Q: The target is a CoA-binding protein from a Tissierellia bacterium, possibly one domain of it: MKELIEKALEKKKWAVVGASGNAERFGYKILKHLDRLGYEVYPVNPNYDQISTHKCYPTVGDIPGGVDVVNVVVNPKLSKAMLEEGDFSELSALWFQPGSFNDETIELAKQKNPNVIHGHCVLVEAPPNY

The starting minibinder, of 65 residues, is: NNEDEEEEEYGVSDKEMAEAMIDQIEREGRLNPFLIRLLREAFEVMKKRGEFNIELYRRFLALIQ

Computed backbone of the complex, before any changes:
């Protein structure tokens, strides 16, 4: 798991599925945190057209040119729905935030891509840069 | 209560996320046990008030380095 996390953090293009325009939500905090660290971030949330300065996409598949890592910040029901509707086979990692998965979610995710990260929060793994 | 369930349906629970972050920091030995206890106590206060303090969170992240 640690090597997979390290490789994922080296990648440039990230989707944040469950990004939010509400600054009090972790979906917003994760998006802005990754943006501040210099990652190319793509918020995904069908309820928003734009979040902060970023165009927001309805699905991961709508992102032009794709992404390297998908960070998942939606409830387990919606995580499953995302996995059933999309193609994740070319990602460097599928990264599930705490509260976004259960055992069924992870089993399905591994069928879509072997590079599944869970039990690790990106805000802990990618601390602020001085 | 169905209203609370509906309001929480899209995103992850902030409470669950914050607890998991503290658990990860403790599990990985990133912070000494005294500071973990202070972080958990601060989190309990924030839960009772219904507010998550982003500044306290950022301070604990800085200690992980």
């Amino acid at each position: 798991m640690k090597e997979l996390i390290e490789k994922a953090l080296e990648k440039k293009k990230w989707a944040v599925v469950g990004a939010s325009g509400n600054a009090e939500r972790f979906g917003y905090k994760i998006l802005k945190h990754l943006d501040r660290l210099g990652y190319e971030v793509y918020p995904v949330n069908p309820n928003y057209d734009q979040i902060s300065t970023h165009k927001c996409y309805p699905t991961v598949g709508d992102i032009p040119g794709g992404v390297d890592v998908v960070n998942v910040v939606v409830n387990p029901k919606l995580s499953k729905a995302m996995l059933e509707e999309g193609d994740f086979s070319e990602l460097s990692a599928l990264w599930f935030q705490p509260g976004s998965f259960n055992d069924e979610t992870i089993e399905l995710a591994k069928q879509k891509n072997p590079n599944v990260i869970h039990g690790h929060c990106v805000l802990v793994e990618a601390p602020p840069n001085y | 209560n169905n209203e609370d369930e509906e309001e929480e349906e899209y995103g992850v629970s902030d409470k669950e996320m914050a607890e998991a972050m503290i658990d990860q920091i403790e599990r990985e030995g990133r912070l000494n046990p005294f500071l973990i206890r202070l972080l958990r106590e601060a989190f309990e206060v924030m839960k009772k008030r219904g507010e998550f303090n982003i500044e306290l969170y950022r301070r604990f992240l800085a200690l992980i380095q």

Where do they meet?

A: All structures and binding effects here come from computation rather than measurement. The binder's Tyr10 and Val12 lie against target loops around Val74. Its second helix sets Met17 and Met21 against the target's Phe26, while Gln24 and, in the following loop, Arg30 reach the target's Val124 and Glu125.

Q: Call the best design so far the parent. What happens with the binder edits Glu9 to Ser and Asp14 to His?

A: Predicted affinity falls, and the variant cannot be placed reliably. In the parent, Glu9 hydrogen-bonds through its backbone to target Asn75, and Asp14 forms a salt bridge with target Arg25. Losing that charge pair may matter, but the edits are not separated.

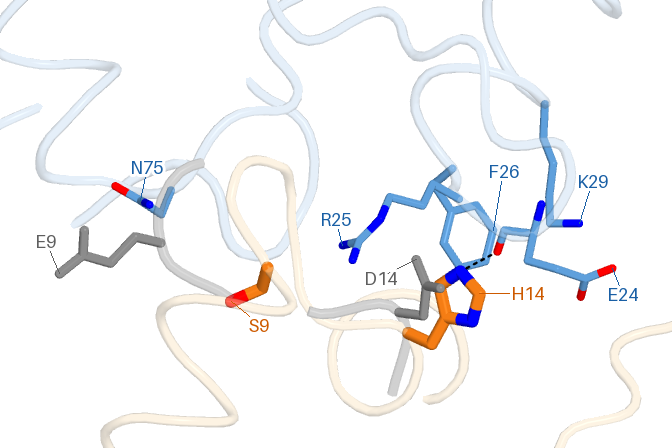
Glu9 to Ser and Asp14 to His near target Arg25, Phe26 and Asn75, with old side chains gray, new ones orange and target residues blue. Only one of the repeated predictions is pictured each time, with dashes for its possible hydrogen bonds; the text counts only contacts that most of the models share.

Q: What about Met17 to Val with Gln24 to Lys?

A: Predicted affinity falls, with no clear binding mode. Valine may be too short to replace methionine against target Phe26, Gln97 and Pro98. Lysine may not reproduce glutamine's hydrogen bonds to target Glu125 and the Cys121 backbone.

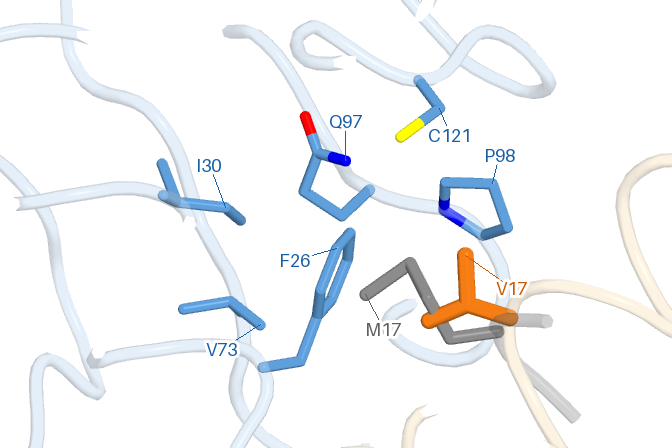
Met17 to Val beside target Phe26, Gln97 and Pro98.

Q: And Glu16 to Gln with Met17 to Arg?

A: This variant's predicted affinity falls too, and its placement is uncertain. The parent's Glu16 rests on target Gly99, while Met17 occupies a largely nonpolar patch. Burying arginine's charge there is a plausible cost.

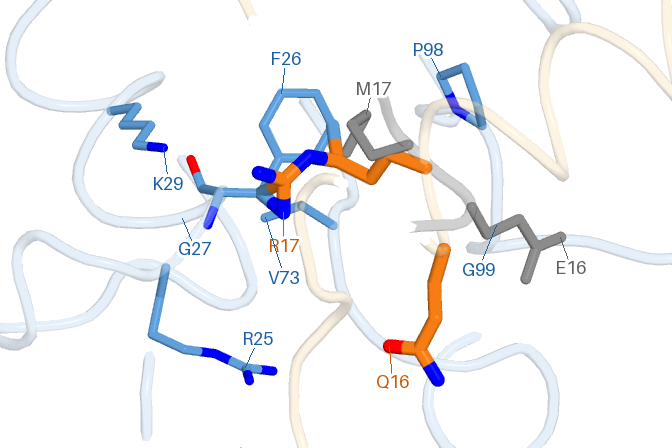
Glu16 to Gln and Met17 to Arg near target Phe26, Pro98 and Gly99.

Q: How do Ala18 to Leu and Tyr57 to Phe fare?

A: Predicted affinity is about level, so the parent stays. Leucine touches target Phe26 as alanine does, while position 57, in the fourth helix, loses target Leu123. The binder's Glu16 and Phe52 also lose contacts, apparently at little net cost.

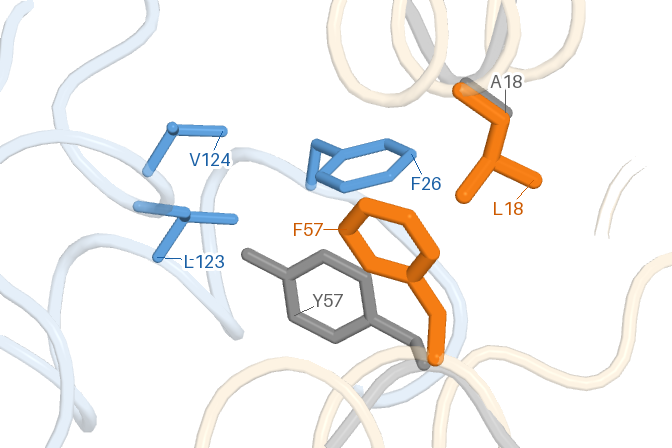
Ala18 to Leu and Tyr57 to Phe with target Phe26, Leu123 and Val124.

Q: What of Met21 to Leu with Ala62 to Met?

A: Predicted affinity falls, and no dependable complex emerges. The parent's Met21 fits among target Phe26, Cys121, Leu123 and Val124, whereas Ala62 has no consistent contact. Branched leucine may fit that hollow less well than flexible methionine, though either edit could be responsible.

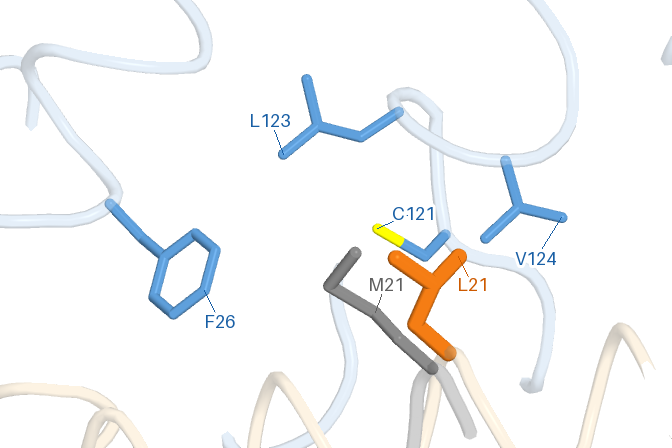
Met21 to Leu, overlaid on the parent's pose, among target Phe26, Cys121, Leu123 and Val124.

Q: And Glu8 to Lys with Arg58 to Tyr?

A: Predicted affinity hardly moves, and neither edit is kept. Position 8 gives up only marginal contacts. Tyrosine removes a positive charge near target Arg36, lies against target His33, Leu123, Pro127 and Pro128, and hydrogen-bonds to the Leu123 backbone. The contacts don't explain why this brings no gain.

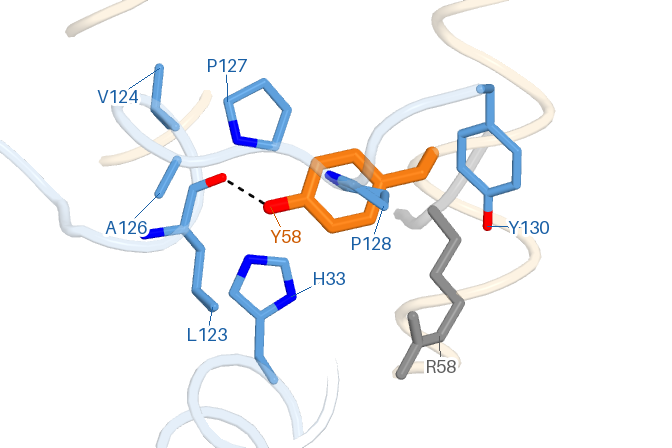
Arg58 to Tyr beside target His33, Leu123, Pro127 and Pro128.

Q: What does Val12 to Pro do?

A: Predicted affinity rises sharply, and this variant becomes the parent. Proline keeps this loop position's contacts with target Arg25, Val73, Val74, Gly99 and Ser100, and adds Pro98. The binder shifts: Arg30 engages target Glu125 more fully and Phe34 reaches target His33, while Tyr10 and Asp14 lose some contacts. Proline restricts the backbone, so it may hold the loop in a shape that suits this surface.

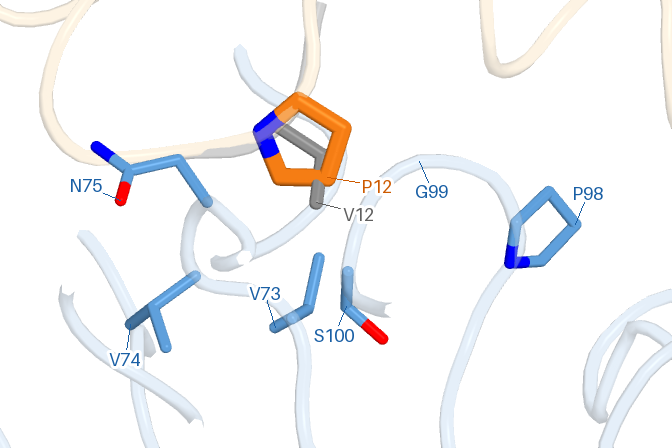
Val12 to Pro among target Val73, Val74, Pro98, Gly99 and Ser100.

Q: On that parent, what about Asp14 to His with Arg49 to Lys?

A: Predicted affinity falls steeply, leaving the binder's position unresolved. Lysine preserves the positive charge at position 49, near target Arg25, whereas histidine removes the acid paired with that arginine. That makes His14 the likelier cause, without proving it.

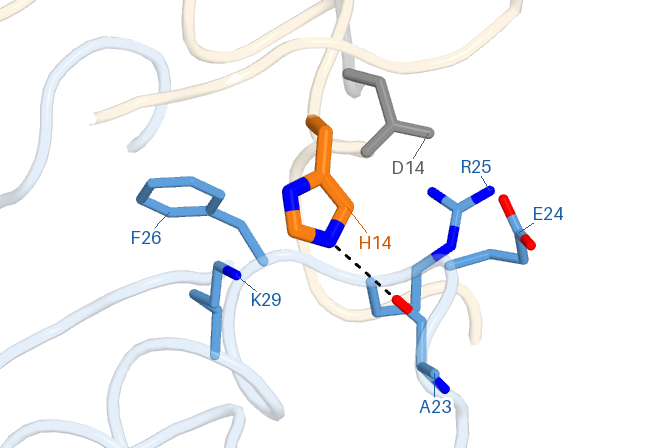
Asp14 to His near target Glu24, Arg25 and Phe26.

Q: And Glu8 to Ala with Leu38 to Ile?

A: Predicted affinity rises, and both edits carry forward. Position 8 only grazes target Arg25 either way. In the third helix, position 38 keeps target Lys29 and trades Leu123 for Phe26. The binder's Glu16 and Met17 regain contacts as Pro12 sheds some. Isoleucine may sit better against the aromatic ring, but its contribution is not isolated.

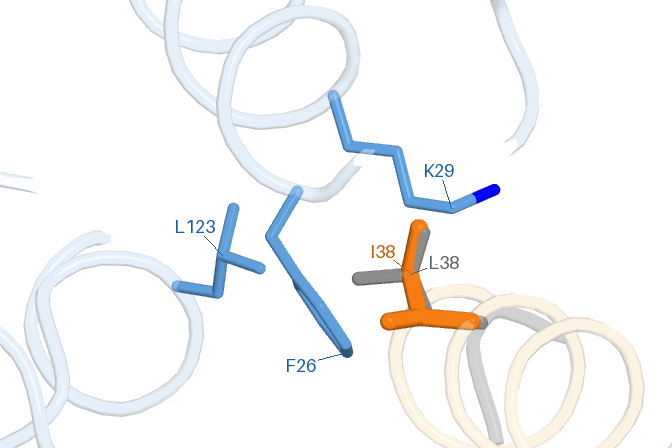
Leu38 to Ile with target Phe26, Lys29 and Leu123.

Q: What comes of Ala20 to Gly with Lys48 to Arg?

A: Predicted affinity rises, making this the parent. Glycine gives up most of alanine's contact with target Pro98, and arginine keeps lysine's salt bridge to target Glu24. The binder's Arg27 regains a hydrogen bond to the target's Gly119 backbone, while Met21 loses target Val124. These small changes leave the gain largely unexplained.

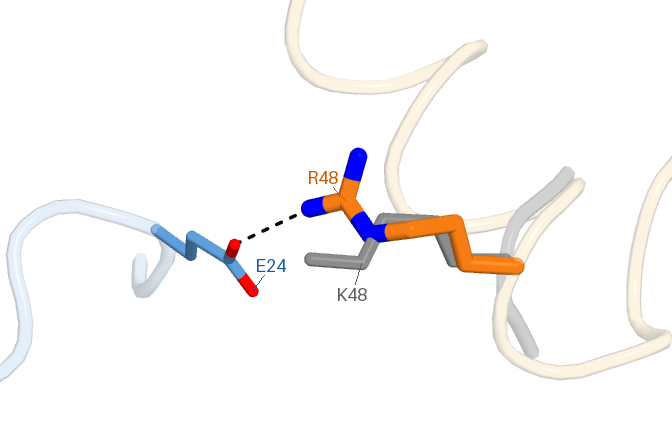
Lys48 to Arg beside target Glu24.

Q: How about Arg30 to Lys with Arg49 to Lys?

A: There is a large fall in predicted affinity, with no trustworthy arrangement. The parent's Arg30 forms a salt bridge with target Glu125 and hydrogen-bonds to the backbone there and at Val124; Arg49 pairs with target Glu24. Both charges survive, so arginine's reach or its several hydrogen-bond donors probably matter at one or both positions.

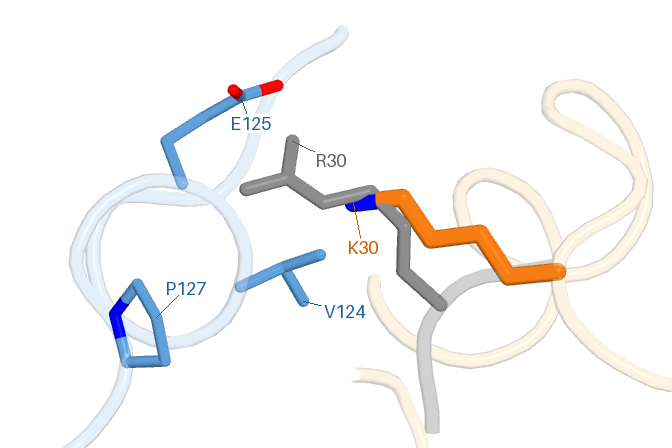
Arg30 to Lys near target Val124, Glu125 and Pro127.

Q: And Gly11 to Ser?

A: Predicted affinity is essentially unchanged, so glycine stays. Either residue only brushes the target around Val74 and Asn75. The binder's Glu7 gains hydrogen bonds to target Ser20 and Tyr48, without evident benefit.

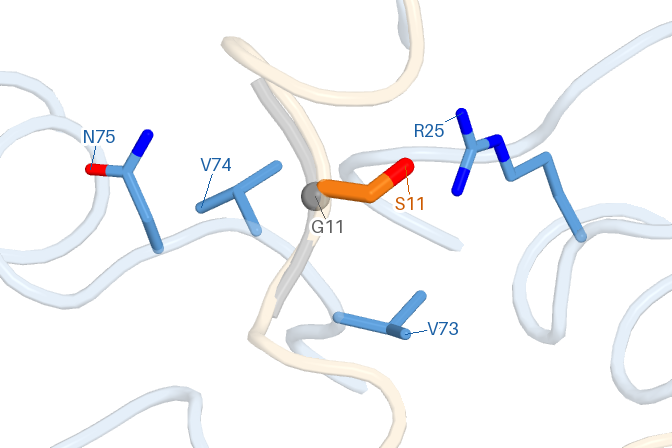
Gly11 to Ser near target Arg25, Val74 and Asn75.

Q: What happens with Pro12 to Tyr and Gly20 to Thr?

A: Predicted affinity falls a long way, and the docking is uncertain. Tyrosine may be too bulky for proline's place against target Val73, Val74 and Gly99, and threonine could crowd target Pro98.

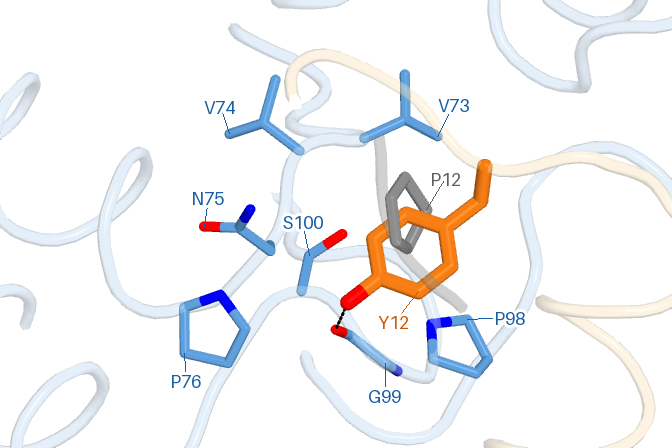
Pro12 to Tyr among target Val73, Val74 and Gly99.

Q: What about Arg27 to Leu?

A: Predicted affinity holds steady, and the parent is retained. Leucine loses the hydrogen bond to the target's Gly119 backbone, while the binder's Met21 recovers target Val124. That bond appears dispensable, or its loss is offset.

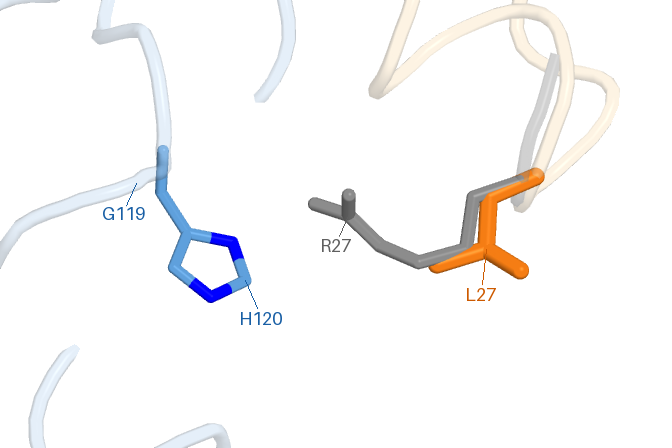
Arg27 to Leu beside target Gly119 and His120.

Q: And Pro12 to Ile?

A: Predicted affinity falls sharply, with no reliable fit. Isoleucine is nonpolar and might seem suited to target Val73 and Val74, yet like valine it does far worse than proline. This suggests the ring's shape or backbone constraint matters more than hydrophobicity.

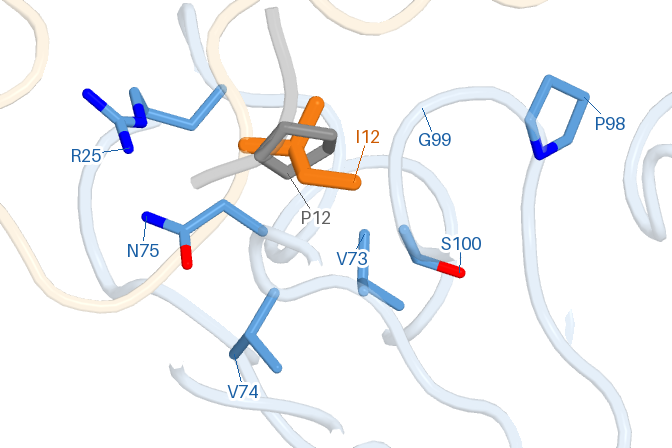
Pro12 to Ile among target Val73, Val74 and Gly99.

Q: How does Gln24 to Glu with Phe34 to Leu turn out?

A: Predicted affinity falls heavily, and the complex is poorly defined. Glutamate would replace a hydrogen-bond donor with a negative charge beside target Glu125. Leucine may also cover target His33, Leu123 and Pro128 less well than phenylalanine.

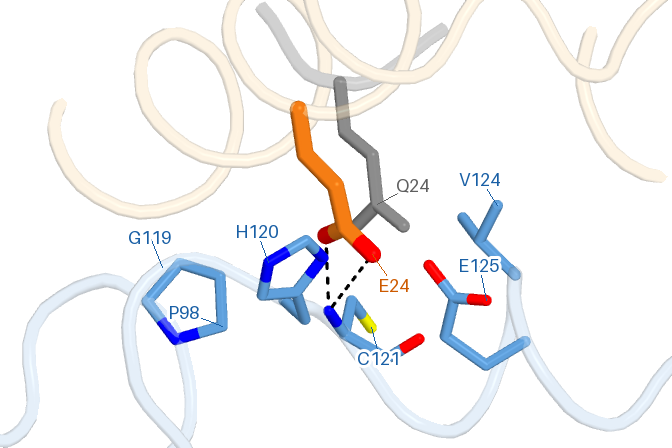
Gln24 to Glu near target His120, Cys121, Val124 and Glu125.

Q: And Glu9 to Ser with Asn32 to Lys?

A: The fall in predicted affinity is large, and the variant has no settled placement. The parent's Glu9 bonds to target Asn75 through its backbone, which serine could also do, and Asn32 only skims target Pro127 and Pro128. These contacts don't account for the result.

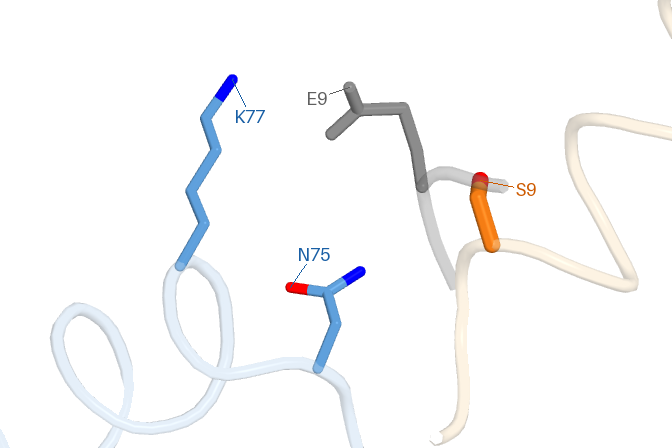
Glu9 to Ser beside target Asn75 and Lys77.

Q: What of Asp14 to His with Ile25 to Leu?

A: Predicted affinity falls greatly, with no convincing binding mode. In this parent Asp14 merely grazes target Phe26, while Ile25 rests on target Val124. Every variant with His14 does worse, which casts suspicion on it, but each carries another edit.

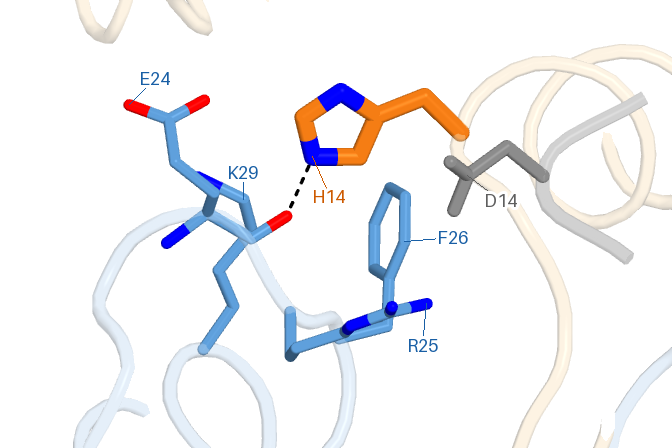
Asp14 to His near target Arg25, Phe26 and Lys29.

Q: And Phe34 to Ile with Ile38 to Trp?

A: Predicted affinity stays about the same, so neither is adopted. Position 34 leaves target His33 and Leu123, keeps Pro128 and adds Tyr130. Tryptophan leaves target Phe26, keeps Lys29 and takes over His33 and Leu123, so the edits may compensate for each other.

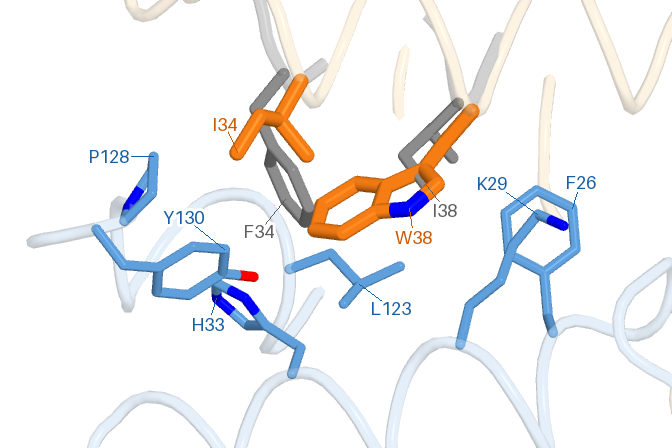
Phe34 to Ile and Ile38 to Trp with target Lys29, His33, Leu123, Pro128 and Tyr130.

Q: Which design comes out best?

A: The one carrying Glu8 to Ala, Val12 to Pro, Ala20 to Gly, Leu38 to Ile and Lys48 to Arg: NNEDEEEAEYGPSDKEMAEGMIDQIEREGRLNPFLIRILREAFEVMKRRGEFNIELYRRFLALIQ

Its predicted affinity is far above the starting design's, and its interface is modelled with confidence.

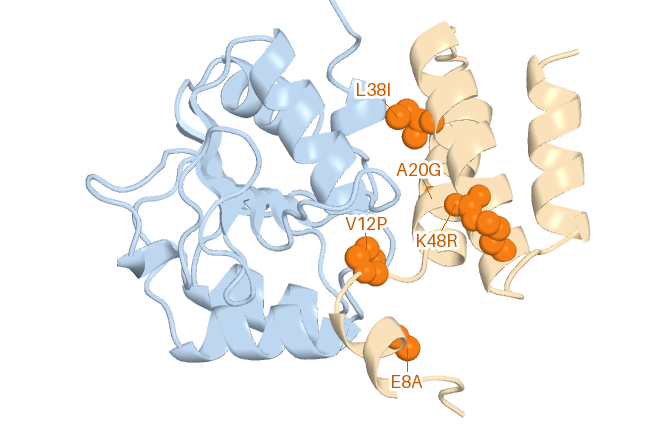
The final complex, with the target pale blue, the binder pale orange and side chains that differ from the start as orange spheres.

Q: What does this target want from a binder?

A: Most clearly, the predictions favor proline at binder position 12, against target Val73, Val74 and Gly99, with Tyr10 nearby bonding to target Asn45 and Asn75. The favored design covers the target's nonpolar surface around Phe26 and Leu123 with flexible Met17 and Met21 and with hydrophobic residues at 34 and 38, where some reshaping is tolerated. Hydrogen-bond donors Gln24 and Arg30 meet target Glu125 and the neighboring backbone, while Arg48 and Arg49 pair with target Glu24.

The predictions disfavor replacing Pro12. On the weaker evidence of paired edits, they also disfavor shortening or charging Met17, branching at 21, a charge at 24, histidine at 14, serine at 9, and lysine at 30 or 49. Extra contacts at the edges do not by themselves raise predicted affinity.